The target was the thiosulfate sulfurtransferase GlpE from Thalassolituus.

Target sequence: MSFECINIAEAKTLLEENEVRIADIRDAMSFNENHMKDAVNVNNENLPEFLQNTPRDTPLIVCCYHGNSSKQAAQFFAEQGYTRVFSLDGGFEMWKMAVPELCVR

Starting nanobody, numbered sequentially along the chain: QVQLVESGGGSVQAGGSLRLSCAASGRISSSYAMAWFRQAPGKERENVAVIFSAGDLTYYAESVKGRFTISRDNAKNTVYLQMNSLKPEDTAVYYCAALKSGGFGPDKPREDDYWGQGTQVTVSS

Co-folded model of the target and the binder:
Amino acid sequence: MSFECINIAEAKTLLEENEVRIADIRDAMSFNENHMKDAVNVNNENLPEFLQNTPRDTPLIVCCYHGNSSKQAAQFFAEQGYTRVFSLDGGFEMWKMAVPELCVR
Amino acid sequence: QVQLVESGGGSVQAGGSLRLSCAASGRISSSYAMAWFRQAPGKERENVAVIFSAGDLTYYAESVKGRFTISRDNAKNTVYLQMNSLKPEDTAVYYCAALKSGGFGPDKPREDDYWGQGTQVTVSS
């Protein structure tokens, strides 16, 4: 039912120790220009497919631009039954500066 | 270019109900989620409710859950917010938005999102 906020270090550890799905809720142009490695660009149109194809016990990191709207999105995913949902503090803007080696163009 | 126009705001006593409408001047692409936001004086704009284009997927802020219902009439290009059991803390300017990305808020300003001009809701004790 609820989500957790995680910082970049915590997110890196989660990714190293688990099979994690990353939901990037930014606009398509920003996503295509640069995004977290292995992230899926989740938007209004593909949300039903994402929900159908992502098991509820999958650890889920939600990423936006700065970490604000990802909190609402993380709460939404928790309400859809995801049991391990995380909002990335600082969003992609902080991630790209701190962990450029895990970004893809 | 699409314009969003809110209506249905006004003053009501605590415990009362209001129904807001958001009429779009043209068809809104299915790539947009529709949402309501609100902003009280001196506070940041906050997401109240989202209705995704999938039709039955919705999101509500915890503060309004169970009291507010968002709905859409695609034939009329109109989104509604039914507000029941209103409280003084619901007093705010309510904005309709068409949001292209994940639908959850103004994390990044100046977009291809559309915003209405807002309608005032005042709830007195």

All structures and binding effects described here were predicted from modelled interfaces, and none was measured.

## Mutant 1: F104L

F104L was predicted to be highly detrimental to binding relative to the baseline, at this point the starting design. Phe104, in the binder's CDR3, had packed against target Gln72, Ala73 and Phe76. Leucine kept the last two but lost Gln72, which binder Asn47 contacted instead. This helical surface probably needed the breadth of an aromatic ring, and Phe104 was retained.

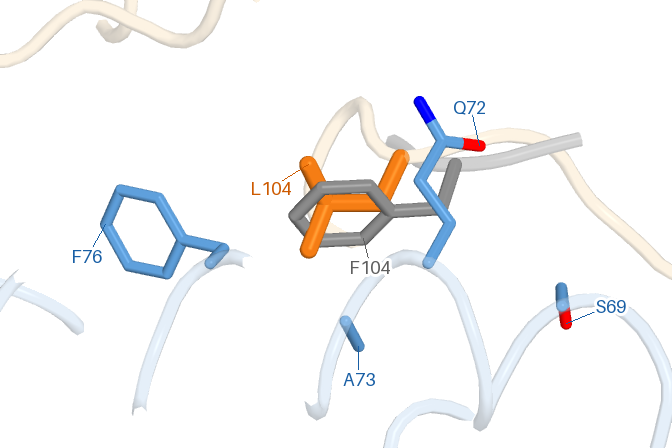
F104L near target Gln72, Ala73 and Phe76, with the old side chain gray, the new one orange and target residues blue. Only one of the repeated predictions is pictured each time, with dashes for its possible hydrogen bonds; only those that persist from model to model count as bonds in the text.

## Mutant 2: A54T+G55P+D56G

The computed outcome of A54T+G55P+D56G was a more stable complex. In CDR2, Thr54 packed on target Pro48 as alanine had, while positions 55 and 56 made no steady contact before or after. Binder Leu57 traded target Leu51 for Phe76. Rigid proline beside flexible glycine may have reshaped the loop, although no substitution could be credited individually. All three entered the baseline.

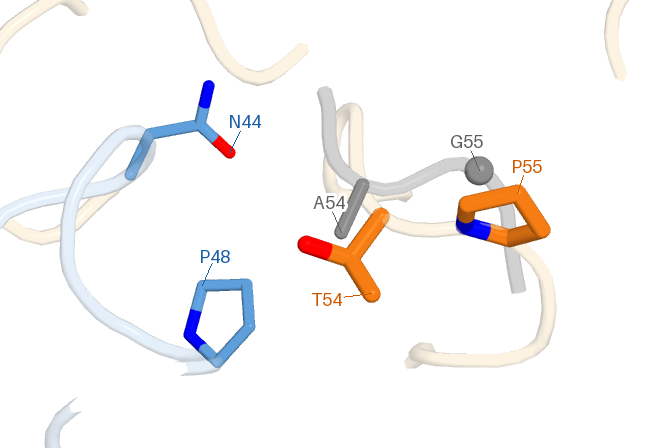
A54T and G55P with target Asn44 and Pro48.

## Mutant 3: S31D+G102N

The model estimated that S31D+G102N boosted binding. In CDR3, Gly102 had only grazed the target, whereas Asn102 hydrogen-bonded to the backbone of target Ile25, and binder Ser101 gained packing on target Asp27. In CDR1, Asp31 lost serine's backbone hydrogen bond to target Asn44 and placed a negative charge beside target Glu45. The CDR3 gains plausibly outweighed that repulsion, and both substitutions were carried forward.

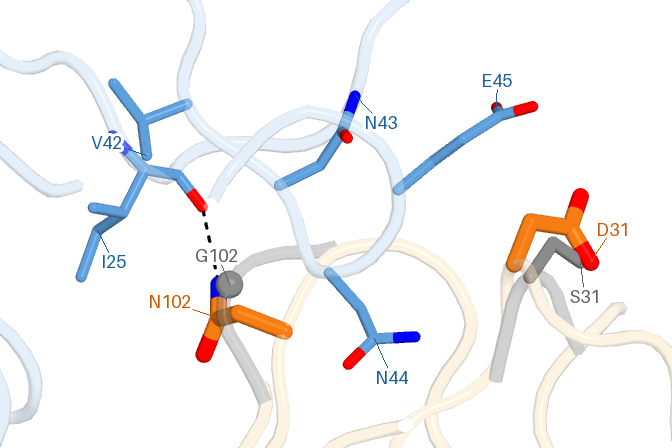
S31D and G102N with target Ile25, Asn44 and Glu45.

## Mutant 4: T54A+N102G

T54A+N102G was expected to undermine the interaction. Ala54 still packed on target Pro48, but Gly102 lost the hydrogen bond to target Ile25. Binder Asp31, Leu57 and Ser101 also each lost a packing contact. The result was consistent with a useful polar side chain at 102, although the two reversions were not separated. Neither was kept.

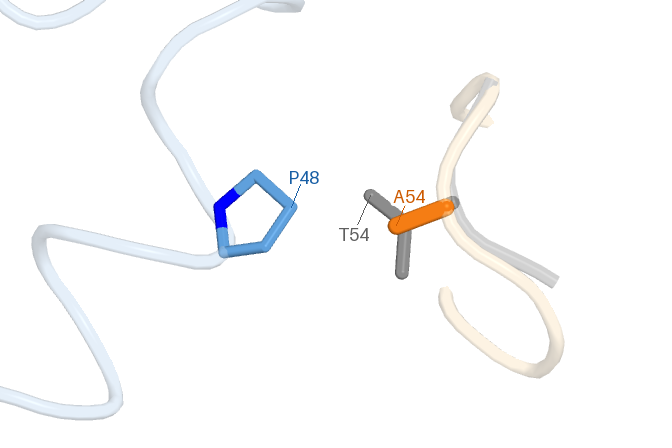
T54A beside target Pro48.

## Mutant 5: F52L+T54L+F104N

With F52L+T54L+F104N, the binder was predicted to bind far worse. The mutant could not be placed reliably on the target, so its contacts were unknown. Phe52 in CDR2 had packed on target Leu47 and Phe76, and Phe104 had shared Phe76. Removing both rings probably stripped away much of the hydrophobic contact. The baseline stood.

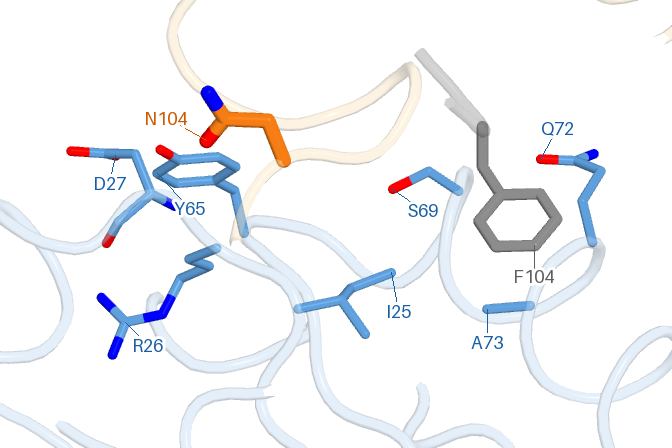
F104N near target Ser69, Gln72 and Ala73, with the mutant laid onto the baseline pose.

## Mutant 6: L57M+S101G+D107E

Against the baseline, the predicted binding of L57M+S101G+D107E was judged far worse. Met57 kept leucine's partners, and Gly101 kept a backbone hydrogen bond to target Asn44 but lost packing on Asp27. Asp107 in CDR3 had engaged target Tyr65 and Ser69. The longer Glu107 reached more of that region, bonding to the backbone of target Tyr65, His66, Asn68 and Ser69 while losing the bond to the Ser69 side chain. These broader contacts did not explain the large decline, and the mutant was dropped.

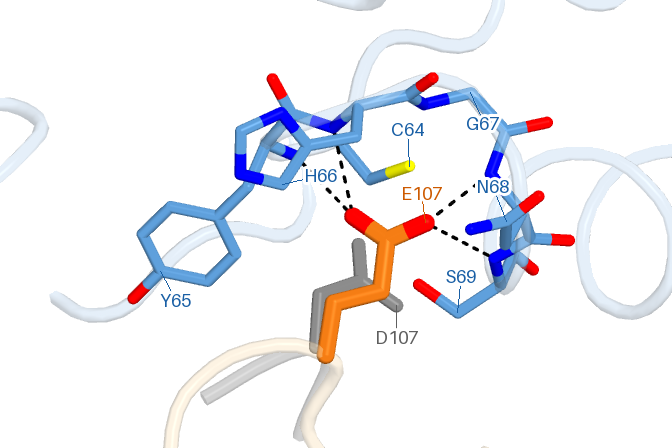
D107E beside target residues Cys64 through Ser69.

## Mutant 7: G103Y

G103Y was predicted to benefit binding. Gly103 in CDR3 had made no steady contact, but tyrosine packed on target Asn43 and Asn44 and hydrogen-bonded to the Asn44 backbone. Binder Asp31 and Lys100 also gained backbone bonds to Asn44, and Asn102 bonded to target Tyr65, while binder residues 31, 54 and 59 lost some packing. A ring with a polar tip apparently suited this polar patch by providing both surface contact and a hydrogen bond. This mutant became the baseline.

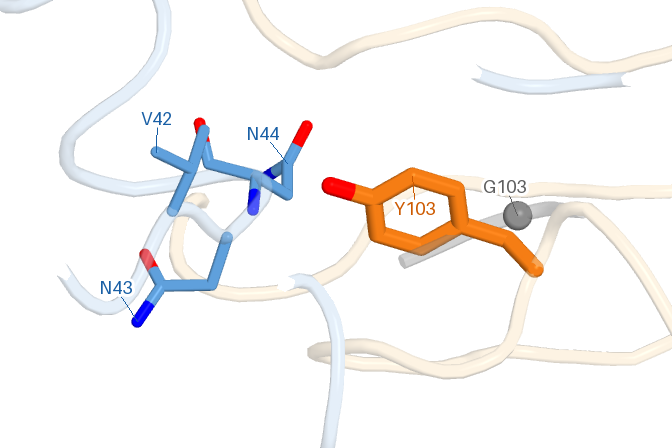
G103Y with target Val42, Asn43 and Asn44.

## Mutant 8: S30E+Y103K+F104T

S30E+Y103K+F104T greatly destabilized the modelled complex. No dependable binding orientation emerged. Binder Ser30 had bonded to target Asn44 through its backbone, which glutamate could in principle also do. The likelier cause was the loss of both CDR3 rings, which had covered the target's Asn44 and Phe76 patches. Nothing was carried forward.

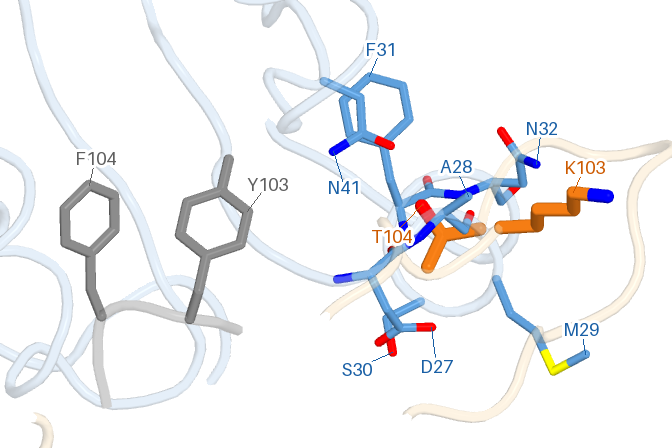
Y103K and F104T near target residues Asp27 through Asn32, with the mutant laid onto the baseline pose.

## Mutant 9: Y103D+F104L

By the model's estimate, Y103D+F104L sharply diminished binding. Its placement was too uncertain for contacts to be assigned. F104L alone had already been costly in the starting design, and a short, charged aspartate was unlikely to reproduce tyrosine's packing on target Asn43 and Asn44. Both aromatic residues stayed.

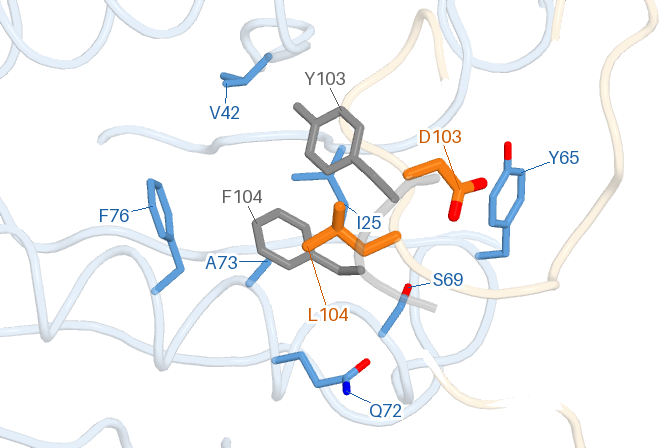
Y103D and F104L near target Ile25, Val42, Gln72 and Phe76, with the mutant laid onto the baseline pose.

## Mutant 10: F52T+T58S

Under F52T+T58S, the predicted interaction was severely undermined. Thr52 still reached target Leu47 but lost Phe76, and binder Leu57 lost Leu47. Position 58, also in CDR2, had only brushed target Phe76 and made no steady contact as serine. Threonine at 52 was probably too small and polar for this hydrophobic surface. The pair was discarded.

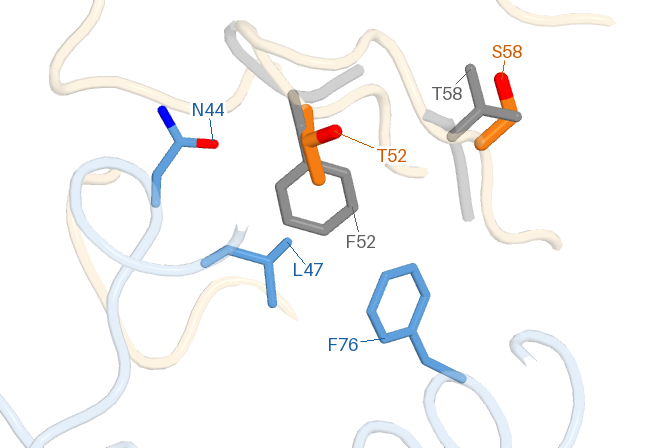
F52T and T58S with target Asn44, Leu47 and Phe76.

## Mutant 11: S30R+L57F+Y59F

S30R+L57F+Y59F left the binder with weaker predicted binding. Arg30 preserved the backbone bond to target Asn44, and Phe59 kept target Gln72 and Phe76 while adding Gln75. Phe57, however, exchanged target Leu47 and Phe76 for Leu51 and Gln80, and binder Lys100 lost its bond to Asn44. The bulkier residue at 57 may have fitted the central hydrophobic patch poorly, though it was not tested alone. The baseline was unchanged.

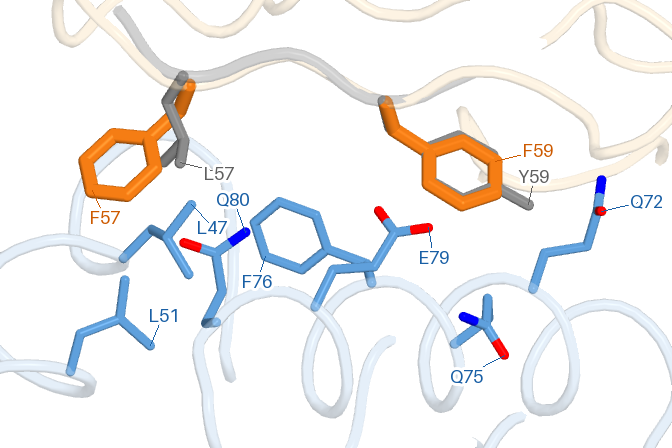
L57F and Y59F with target Leu47, Leu51, Gln72, Phe76 and Gln80.

## Mutant 12: F52T+T54P+Y103K

The F52T+T54P+Y103K mutant was judged far worse in computed binding. It gave no trustworthy arrangement on the target. Thr54 had made little contact with target Pro48, whereas Phe52 had packed on Leu47 and Phe76, and Tyr103 on Asn43 and Asn44. Losing a ring from each patch offered a plausible explanation, and none of the substitutions was kept.

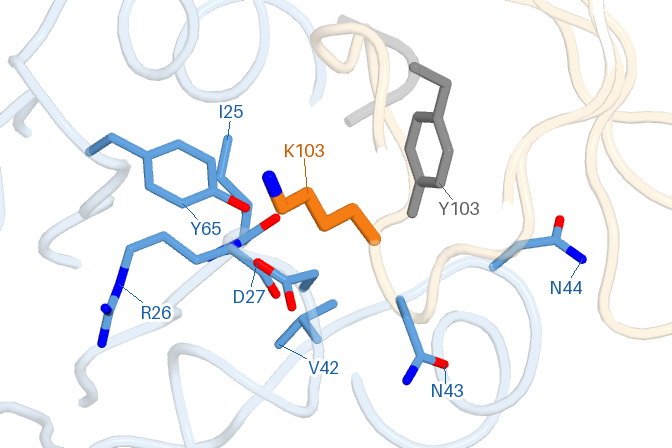
Y103K near target Val42, Asn43 and Asn44, with the mutant laid onto the baseline pose.

## Mutant 13: K100N

K100N was expected to be very detrimental to binding. Lys100 in CDR3 had formed a backbone-to-backbone hydrogen bond with target Asn44, while Asn100 only skimmed Asn43 and Asn44. Because that bond did not involve the lysine side chain, the effect was probably indirect, perhaps through the shape of the loop. Lys100 was retained.

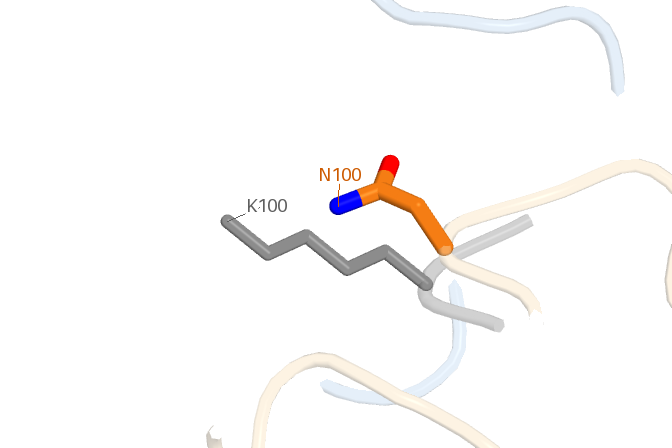
K100N, with no target residue close enough to be drawn.

## Mutant 14: F52L

F52L was computed to destabilize the complex greatly. Leu52 itself kept target Leu47 and Phe76 and added Asn44. However, binder Leu57 lost both Leu47 and Phe76, and binder Asn102 lost its hydrogen bond to target Tyr65. Hydrophobicity alone thus seemed insufficient at 52, where the ring may also have organized the surrounding packing. Phe52 stayed.

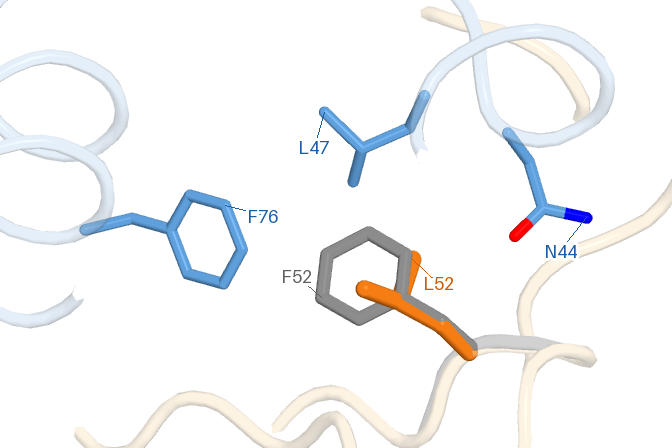
F52L with target Asn44, Leu47 and Phe76.

## Mutant 15: T54V+Y103I

The model indicated that T54V+Y103I diminished binding. Val54 packed more fully on target Pro48, but Ile103, lacking a hydroxyl, lost the hydrogen bond to target Asn44 as well as packing on Asn43. Binder Asn102 switched its bond from target Tyr65 to Ile25, and Asp107 lost its bond to target Ser69. Nonpolar bulk seemed an incomplete replacement for tyrosine, and the mutant was set aside.

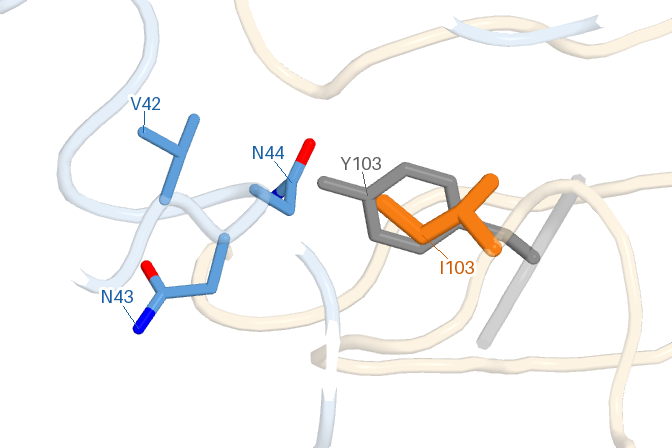
Y103I with target Val42, Asn43 and Asn44.

## Mutant 16: A33V+N102G+Y103L

With A33V+N102G+Y103L, the modelled interaction was heavily undermined. Val33 in CDR1 packed on target Asn44 as alanine had, but Gly102 lost target Tyr65. Leu103 packed on target Ile25, Asn43 and Asn44 and formed a backbone bond with Ile25, yet lost tyrosine's bond to Asn44. Binder Asp31 and Lys100 lost their Asn44 bonds too. Erosion of this network probably contributed to the decline, and the baseline was kept.

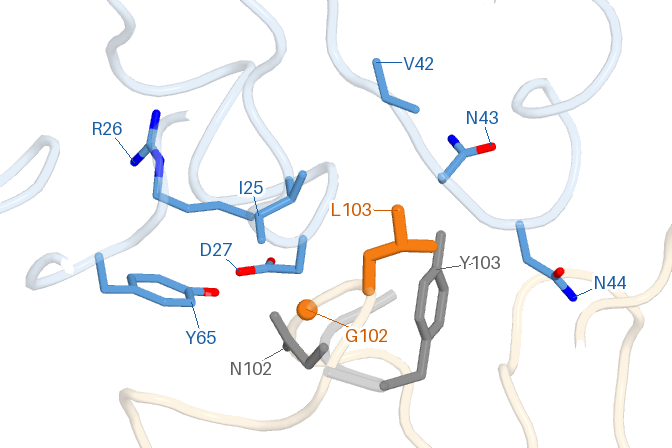
N102G and Y103L with target Ile25, Asn43, Asn44 and Tyr65.

## The final design

The best design was mutant 7, which carried S31D+A54T+G55P+D56G+G102N+G103Y. It had a confidently modelled interface and was predicted to bind far better than the starting nanobody.

Final sequence: QVQLVESGGGSVQAGGSLRLSCAASGRISSDYAMAWFRQAPGKERENVAVIFSTPGLTYYAESVKGRFTISRDNAKNTVYLQMNSLKPEDTAVYYCAALKSNYFGPDKPREDDYWGQGTQVTVSS

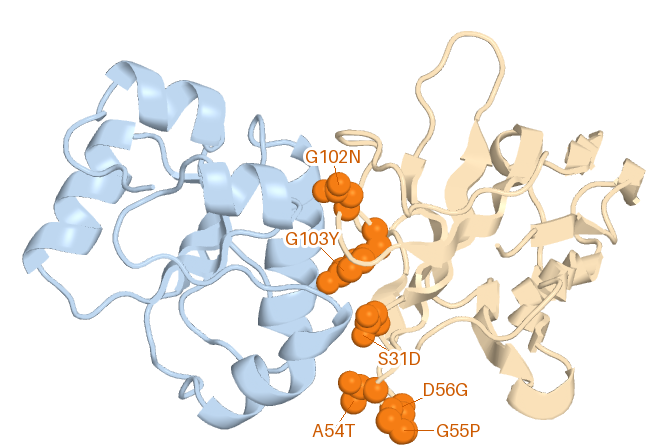
The final complex, with the target pale blue, the binder pale orange and side chains that differ from the start as orange spheres.

The predictions favored a binder that covered two patches on GlpE. The hydrophobic patch around target Leu47, Ala73 and Phe76 was best served by phenylalanines at binder positions 52 and 104, supported by Leu57 and Tyr59. The polar patch around target Asn44 accepted hydrogen bonds from binder residues 30 to 32, Ser53, Lys100 and Tyr103. Tyrosine at 103 and lysine at 100 were each supported by a single substitution.

Around these patches, the favored design set Asn102 against target Tyr65 and Asp107 against target Ser69, and formed salt bridges from binder Lys65 and Arg110 to target Glu79 and Asp27, respectively. The predictions argued against replacing the rings at 52, 103 or 104 with aliphatic, charged or small polar side chains, and against asparagine at 100. Less certainly, because they occurred only in combinations, glycine at 102, phenylalanine at 57 and glutamate at 107 were also disfavored.